# A nanobody against a fungal CHY-type domain

The site on this CHY-type domain-containing protein from Dikarya posed a problem of mixed chemistry. Its loops and helices offered two glutamates and several histidines alongside leucine, alanine and tryptophan, so a nanobody had to meet charged, polar and greasy groups with a single face. Every gain, loss and neutral effect below, like every structure, was computed rather than measured.

Target sequence: MSEAQTPTTADQAISPASPTAPAEEVAVVHGLEVTRLTQCAHWHSDRDIIAIRHKCCGRYYACISCHEALAQHEPAVWPRNERDAKAILCGNCRGELSIDEYLSCGSTCPTCKAAFNPGCANHYDLYFEME

Starting nanobody: QLQLVESGGGLVQPGGSLRLSCEASGFTFDIIVYYWYRQAPGKQRELVAFITSRGTINYADSVKGRFTISRDNAKNTVYLQMNSLRPEDTAIYYCVTEVREGDDENKYWGKGTPVTVSS

Predicted complex (target, then binder):
């Protein structure tokens, strides 16, 4: 049921994919000041390049603070038995990872080798049931 | 440690105005975003407005055109000018910040300042 939402005024003018380039089915990433690499106002270093699809709504957000700011519902975590779900988007290559792949990737995209922020491991329990 | 002190709440008639202030104090951090949230009794917390360090501003639809967020970087203060107040604006208003501390993101909440809009 989840579908790409048009950006609100809070989501800036950033849209997926250039309008003149061949459009892949690019996941729409919600957030504050979201870049093509899925960085946001909260996290915009060279390594802040993942977005997570949230269990509660099925939408990608650049970070938990973006979800808290823009979503008008309580967050839900992915249950441990759903770790095969594709719920992580690499902003560098736009590949989707399952939760299992992400949790085991050593903060490196398994496809394009881009480095992710290893500090995200401090927040896994905001997205995924860890125990 | 960051401390947030809100002020400017109170009782006001419908159609009135209030200006909320929130001063951030503490050391060794970069403020990324100031938020104003509100929570009425028995309701979920609602984002009212935010302003980022780069100046991007957003308002909830329910307050757009009536509320104005601004900041004064020299004073580490964010303001919420609330005009044309309605009874449904009654809530505790919270100043919230996101800060970068090294590789960590930390979110800090003020104590809240109550706003009551009633005749």
């Amino acid at each position: 049921m989840s579908e790409a939402q048009t950006p609100t005024t809070a989501d800036q003018a950033i849209s997926p994919a250039s309008p003149t380039a061949p459009a892949e089915e690019v996941a729409v990433v919600h957030g504050l000041e979201v870049t093509r690499l899925t960085q946001c106002a909260h996290w915009h270093s060279d390594r802040d390049i993942i977005a997570i699809r949230h269990k509660c709504c099925g939408r990608y957000y650049a970070c938990i603070s973006c979800h808290e700011a823009l979503a008008q519902h309580e967050p839900a975590v992915w249950p441990r038995n759903e770790r095969d779900a594709k719920a992580i988007l690499c902003g560098n290559c736009r590949g989707e990872l399952s939760i299992d792949e992400y949790l085991s990737c050593g903060s490196t995209c398994p496809t394009c080798k881009a480095a992710f922020n290893p500090g995200c491991a401090n927040h896994y329990d905001l997205y995924f049931e860890m125990e | 440690q960051l401390q947030l002190v809100e002020s400017g709440g109170g009782l006001v008639q419908p159609g009135g105005s209030l200006r909320l202030s929130c001063e951030a104090s503490g050391f060794t951090f970069d403020i990324i975003v100031y938020y104003w949230y509100r929570q009425a009794p028995g309701k979920q917390r609602e984002l009212v407005a935010f302003i980022t360090s780069r100046g991007t501003i957003n308002y909830a639809d329910s307050v757009k055109g009536r509320f104005t967020i601004s900041r004064d970087n020299a004073k580490n203060t964010v303001y919420l000018q609330m005009n044309s107040l309605r009874p449904e604006d009654t809530a505790i208003y919270y100043c919230v910040t996101e800060v970068r501390e090294g590789d960590d993101e930390n979110k800090y909440w003020g104590k809240g300042t109550p706003v009551t809009v009633s005749s």

Residues are numbered sequentially along each chain, not by an antibody scheme. Each step made one mutation in the nanobody and was compared with the baseline, the best design up to that point.

## CDR3 and the target's Glu68

The first step changed lysine 107 to arginine, where the lysine had formed a salt bridge with target Glu68. The mutation was computed to be favorable and entered the baseline. Arg107 kept the bridge and also lay against Glu68, while the nanobody's Tyr37 gained a hydrogen bond to the backbone of target Ala69. The broad guanidinium group probably fitted the acid more closely.

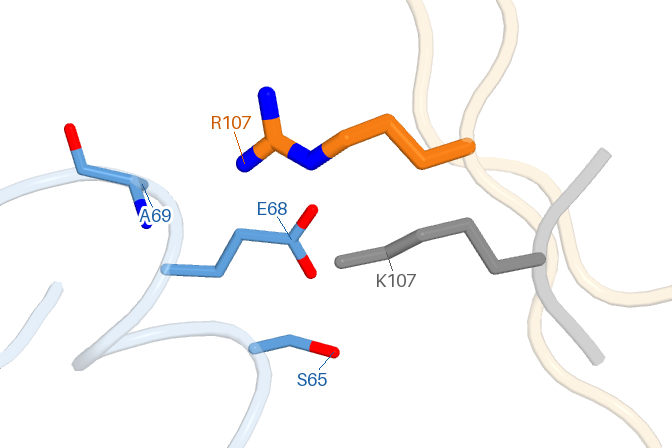
Lysine 107 to arginine, with the old side chain gray, the new one orange, and target Ser65, Glu68 and Ala69 blue. Here and below, any dashes link polar atoms that lie close in one sampled model; only those that persist from model to model count as bonds in the text.

Next came arginine 107 to asparagine, replacing that same partner of Glu68. This was expected to hurt badly. No reliable binding arrangement emerged, plausibly because a short, neutral amide had neither the reach nor the charge for a salt bridge.

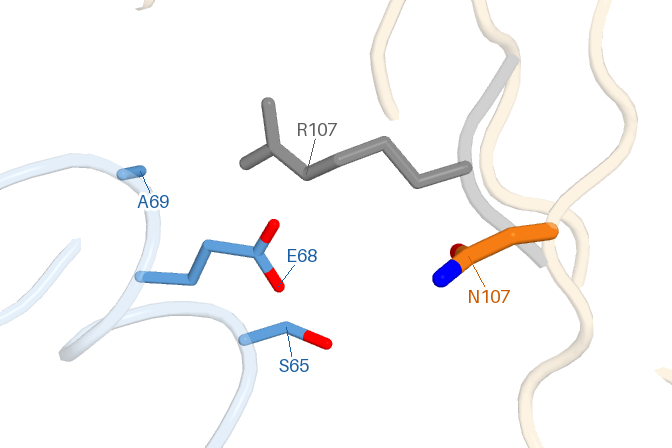
Arginine 107 to asparagine, beside target Ser65, Glu68 and Ala69.

## CDR2 and the target's Leu32 and Glu33

Arginine 54 to tyrosine altered a side chain that, in this baseline, rested against target Glu33. It was computed to be strongly unfavorable, and the complex could not be modelled with confidence. A large, rigid phenol may have fitted poorly beside the acid.

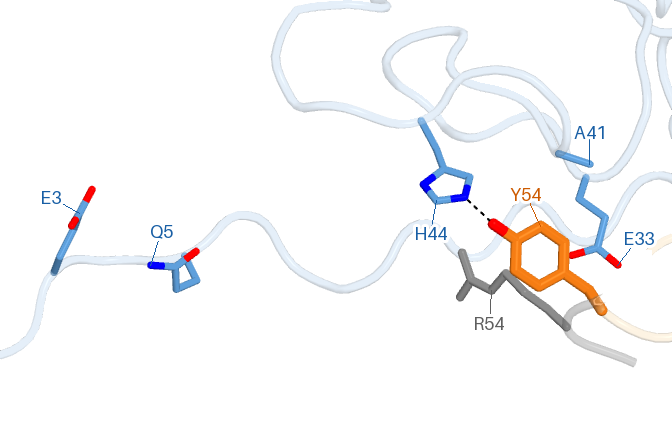
Arginine 54 to tyrosine, with target Glu33, Ala41 and His44.

The nanobody's Thr52 both touched target Glu33 and hydrogen-bonded to it. Changing threonine 52 to isoleucine was expected to hurt greatly. The nanobody's placement became uncertain; the likely cost was the hydroxyl, since isoleucine is also branched but cannot donate a side-chain hydrogen bond.

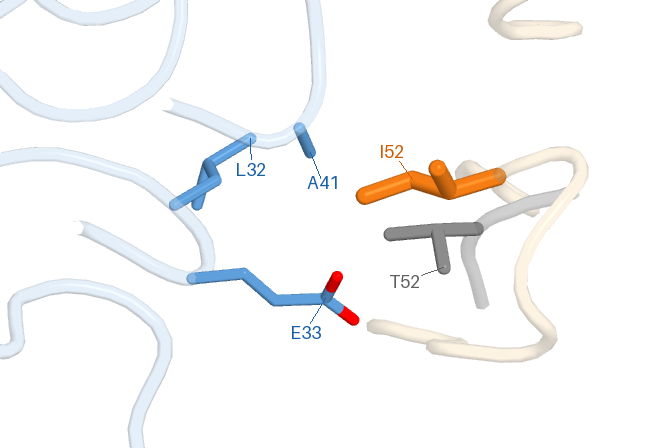
Threonine 52 to isoleucine, near target Leu32, Glu33 and Ala41.

Threonine 56 to isoleucine made the same exchange at another residue that contacted and hydrogen-bonded to target Glu33. The computed effect was very unfavorable, with no dependable model of the complex. The carboxylate seemed to need both hydroxyls.

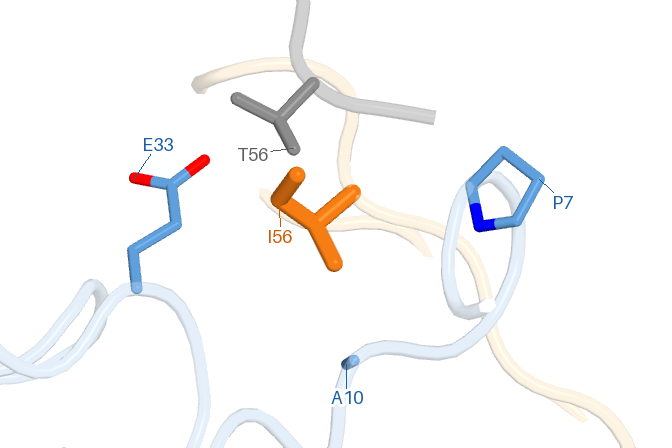
Threonine 56 to isoleucine, with target Pro7, Ala10 and Glu33.

Phenylalanine 50 to methionine replaced a ring that sat against target Leu32. This was expected to hurt considerably. Met50 still reached Leu32, but the nanobody shifted. Its Tyr37, Leu47 and Asn58 gained contacts around target Glu68 and Ala69, while its Val33 lost Leu32 and its Tyr35 lost both Leu32 and Ala69. A flat ring may have organized this hydrophobic patch better than a flexible chain.

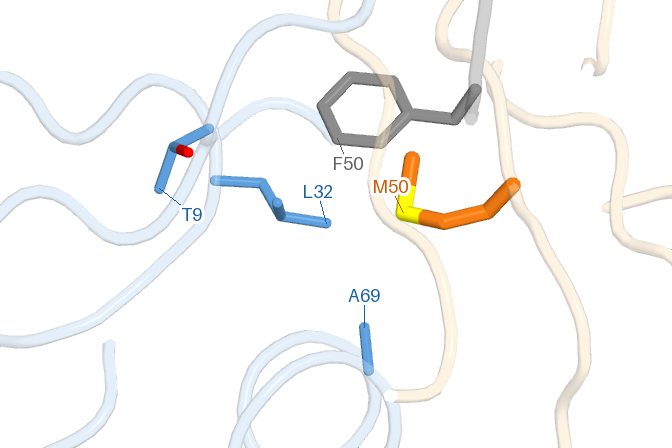
Phenylalanine 50 to methionine, among target Thr9, Leu32 and Ala69.

## Around the target's His42 and Trp43

In CDR1, isoleucine 32 to valine shortened a side chain touching target His42. It was computed to be highly unfavorable. Valine retained that contact, but the nanobody's Glu98 no longer lay against the histidine. The extra carbon perhaps helped seat His42, though the contacts hardly explained so large an effect.

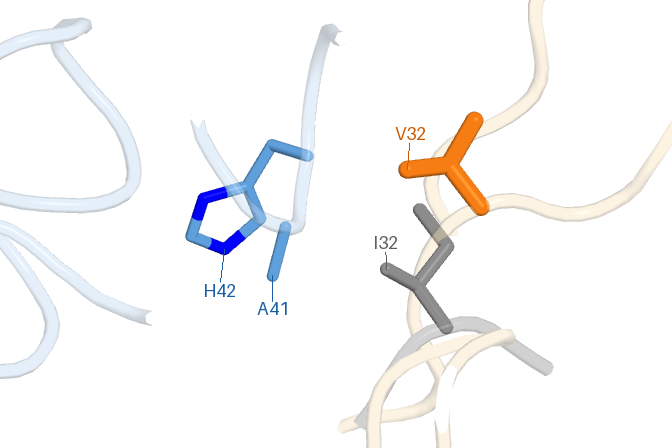
Isoleucine 32 to valine, beside target Ala41 and His42.

In CDR3, Glu105 leaned on target His42 and hydrogen-bonded to target Ser65. Mutating glutamate 105 to tryptophan was expected to hurt severely. The indole touched target His42, Trp43, Ile64 and Ser65, but the nanobody moved, and its Glu98 picked up a hydrogen bond to Ser65. The ring was probably too bulky for the original arrangement.

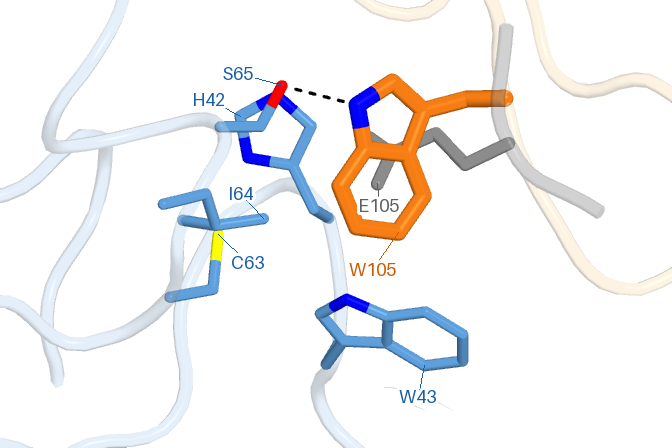
Glutamate 105 to tryptophan, with target His42, Trp43, Ile64 and Ser65.

Arginine 100 to methionine replaced a residue that hydrogen-bonded to the backbone of target His42 and lay against target Trp43. The result was computed to be strongly unfavorable, and no trustworthy complex was obtained. Methionine offered a long nonpolar chain but no donor, suggesting that the backbone bond mattered.

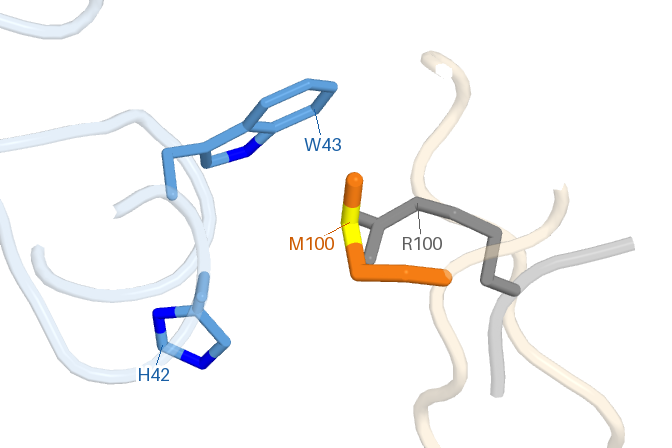
Arginine 100 to methionine, near target His42 and Trp43.

## The CDR2 and CDR3 sides of the interface

Phenylalanine 50 to tyrosine added a hydroxyl to the ring touching target Leu32. It was expected to help greatly and joined Arg107 in the baseline. Tyr50 stayed against Leu32, and the nanobody's framework Gln44 gained a hydrogen bond to the backbone of target Gln72. Keeping the ring presumably preserved the patch, but the hydroxyl had no evident target partner, so the benefit may have been indirect.

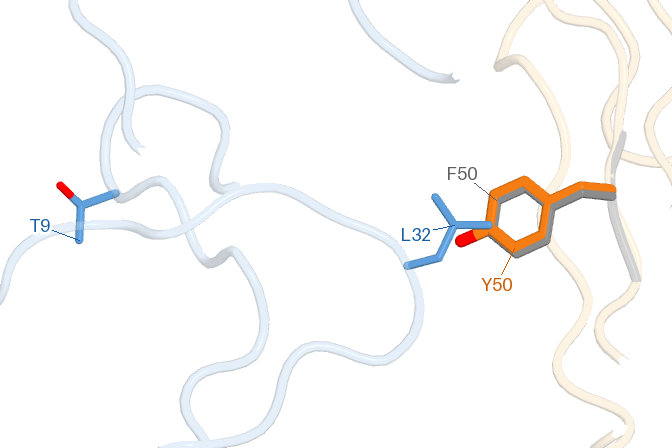
Phenylalanine 50 to tyrosine, beside target Thr9 and Leu32.

In this baseline, the nanobody's Glu98 touched target His42 and hydrogen-bonded to it. Glutamate 98 to threonine was computed to be unfavorable. Threonine kept the contact but lost the bond, probably for lack of reach. Elsewhere on the nanobody, Tyr35 bonded to His42, Val33 touched it and Thr52 met target Ala41, apparently without making up the difference.

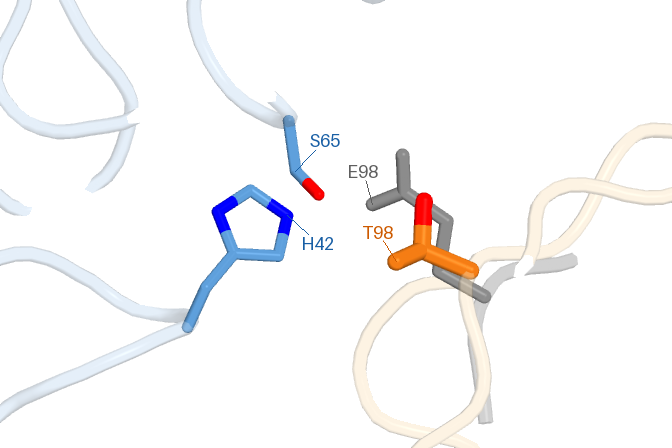
Glutamate 98 to threonine, with target His42 and Ser65.

Arginine 54 to tyrosine was then tried in the Tyr50 background, where the arginine both touched target Glu33 and formed a salt bridge with it. It was expected to hurt substantially. Tyrosine remained against Glu33 but made no polar bond to it, a likely source of the loss.

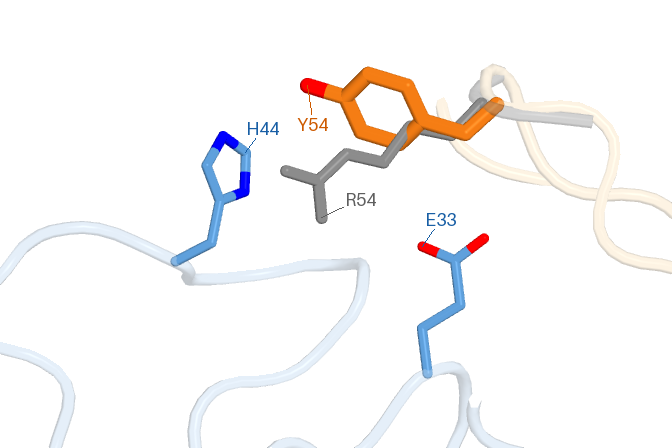
Arginine 54 to tyrosine, near target Glu33 and His44.

Threonine 52 to phenylalanine put a ring in place of the small side chain bonded to target Glu33. This was computed to be very unfavorable and left the binding geometry unresolved. As with isoleucine, the missing hydroxyl was a likely cause, perhaps compounded by crowding.

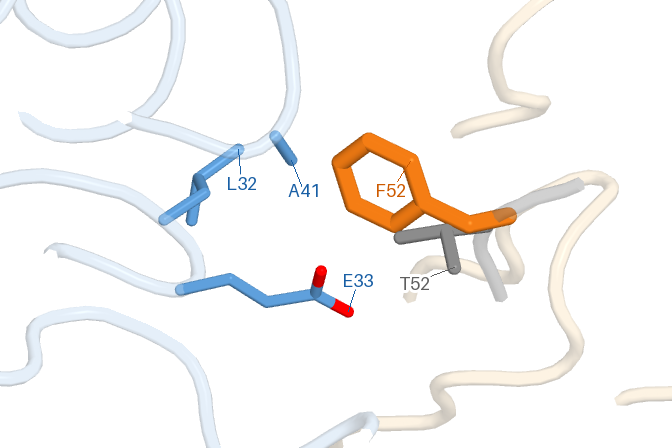
Threonine 52 to phenylalanine, among target Leu32, Glu33 and Ala41.

Glutamate 105 to methionine changed a residue that now touched target His42 and hydrogen-bonded to target Trp43 and Ser65. The mutation was expected to help and was carried forward. Met105 gave up both bonds and settled against His42 and Trp43. A slender, flexible side chain could probably follow these rings where the bulkier tryptophan had displaced the nanobody.

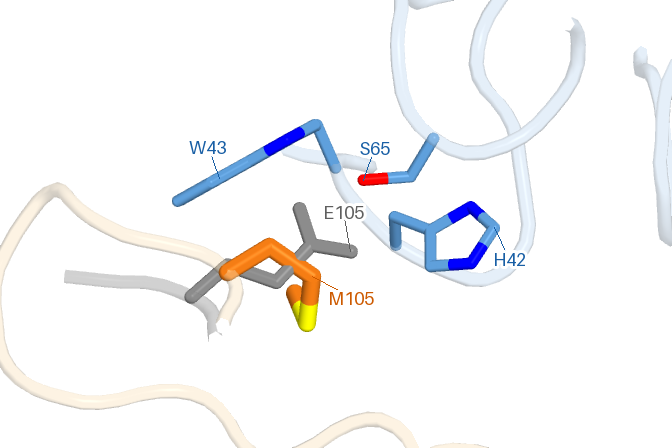
Glutamate 105 to methionine, with target His42, Trp43 and Ser65.

Glutamate 98 to leucine replaced another CDR3 acid, the one hydrogen-bonded to target His42. The computed outcome was strongly unfavorable, and the nanobody could not be placed reliably. Together with the threonine result, this suggested that His42 needed a polar partner of sufficient length here.

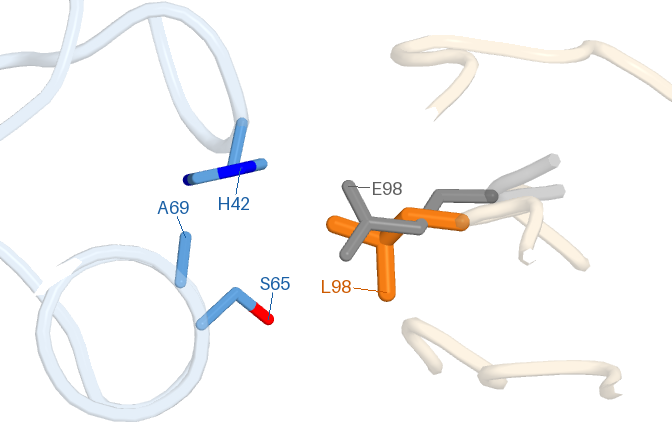
Glutamate 98 to leucine, near target His42, Ser65 and Ala69.

Arginine 54 to histidine exchanged the salt-bridge partner of target Glu33 for an imidazole. It was computed to be roughly neutral, and the baseline kept arginine. His54 touched Glu33 and hydrogen-bonded to it, which tyrosine had not done. A well-placed donor could apparently stand in for the salt bridge.

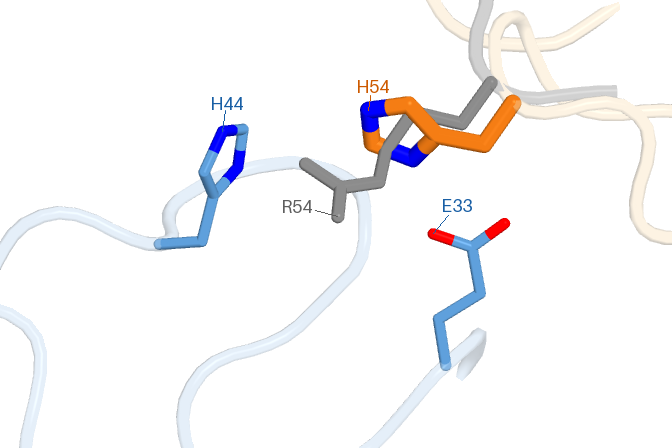
Arginine 54 to histidine, beside target Glu33 and His44.

## The whole interface

The best design of the series combined lysine 107 to arginine, phenylalanine 50 to tyrosine and glutamate 105 to methionine. It was computed to be far more favorable than the start, and its interface was predicted with confidence.

Its sequence: QLQLVESGGGLVQPGGSLRLSCEASGFTFDIIVYYWYRQAPGKQRELVAYITSRGTINYADSVKGRFTISRDNAKNTVYLQMNSLRPEDTAIYYCVTEVREGDDMNRYWGKGTPVTVSS

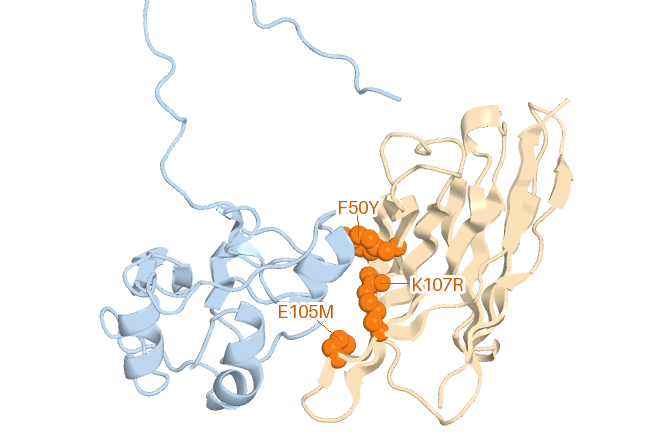
The whole complex, with the target pale blue, the nanobody pale orange and the side chains that differ from the start as orange spheres.

The predictions favored a binder that gave each polar group on the target a suitable partner. Target Glu33 was best served by the hydroxyls of Thr52 and Thr56, with arginine or histidine at position 54, and target Glu68 by a long cation at 107, preferably arginine. Target His42 called for Glu98 as a hydrogen-bond partner, Arg100 at its backbone and Ile32 alongside.

For the nonpolar contacts, the models preferred an aromatic ring at position 50 against target Leu32, tyrosine above phenylalanine, and a flexible methionine at 105 against target His42 and Trp43. They argued against hydrophobic replacements at 52, 56, 98 and 100, shorter side chains at 32, 98 and 107, tyrosine at 54 and tryptophan at 105. New contacts alone were a poor guide, since both mutations that shifted the nanobody gained some and were still expected to hurt badly.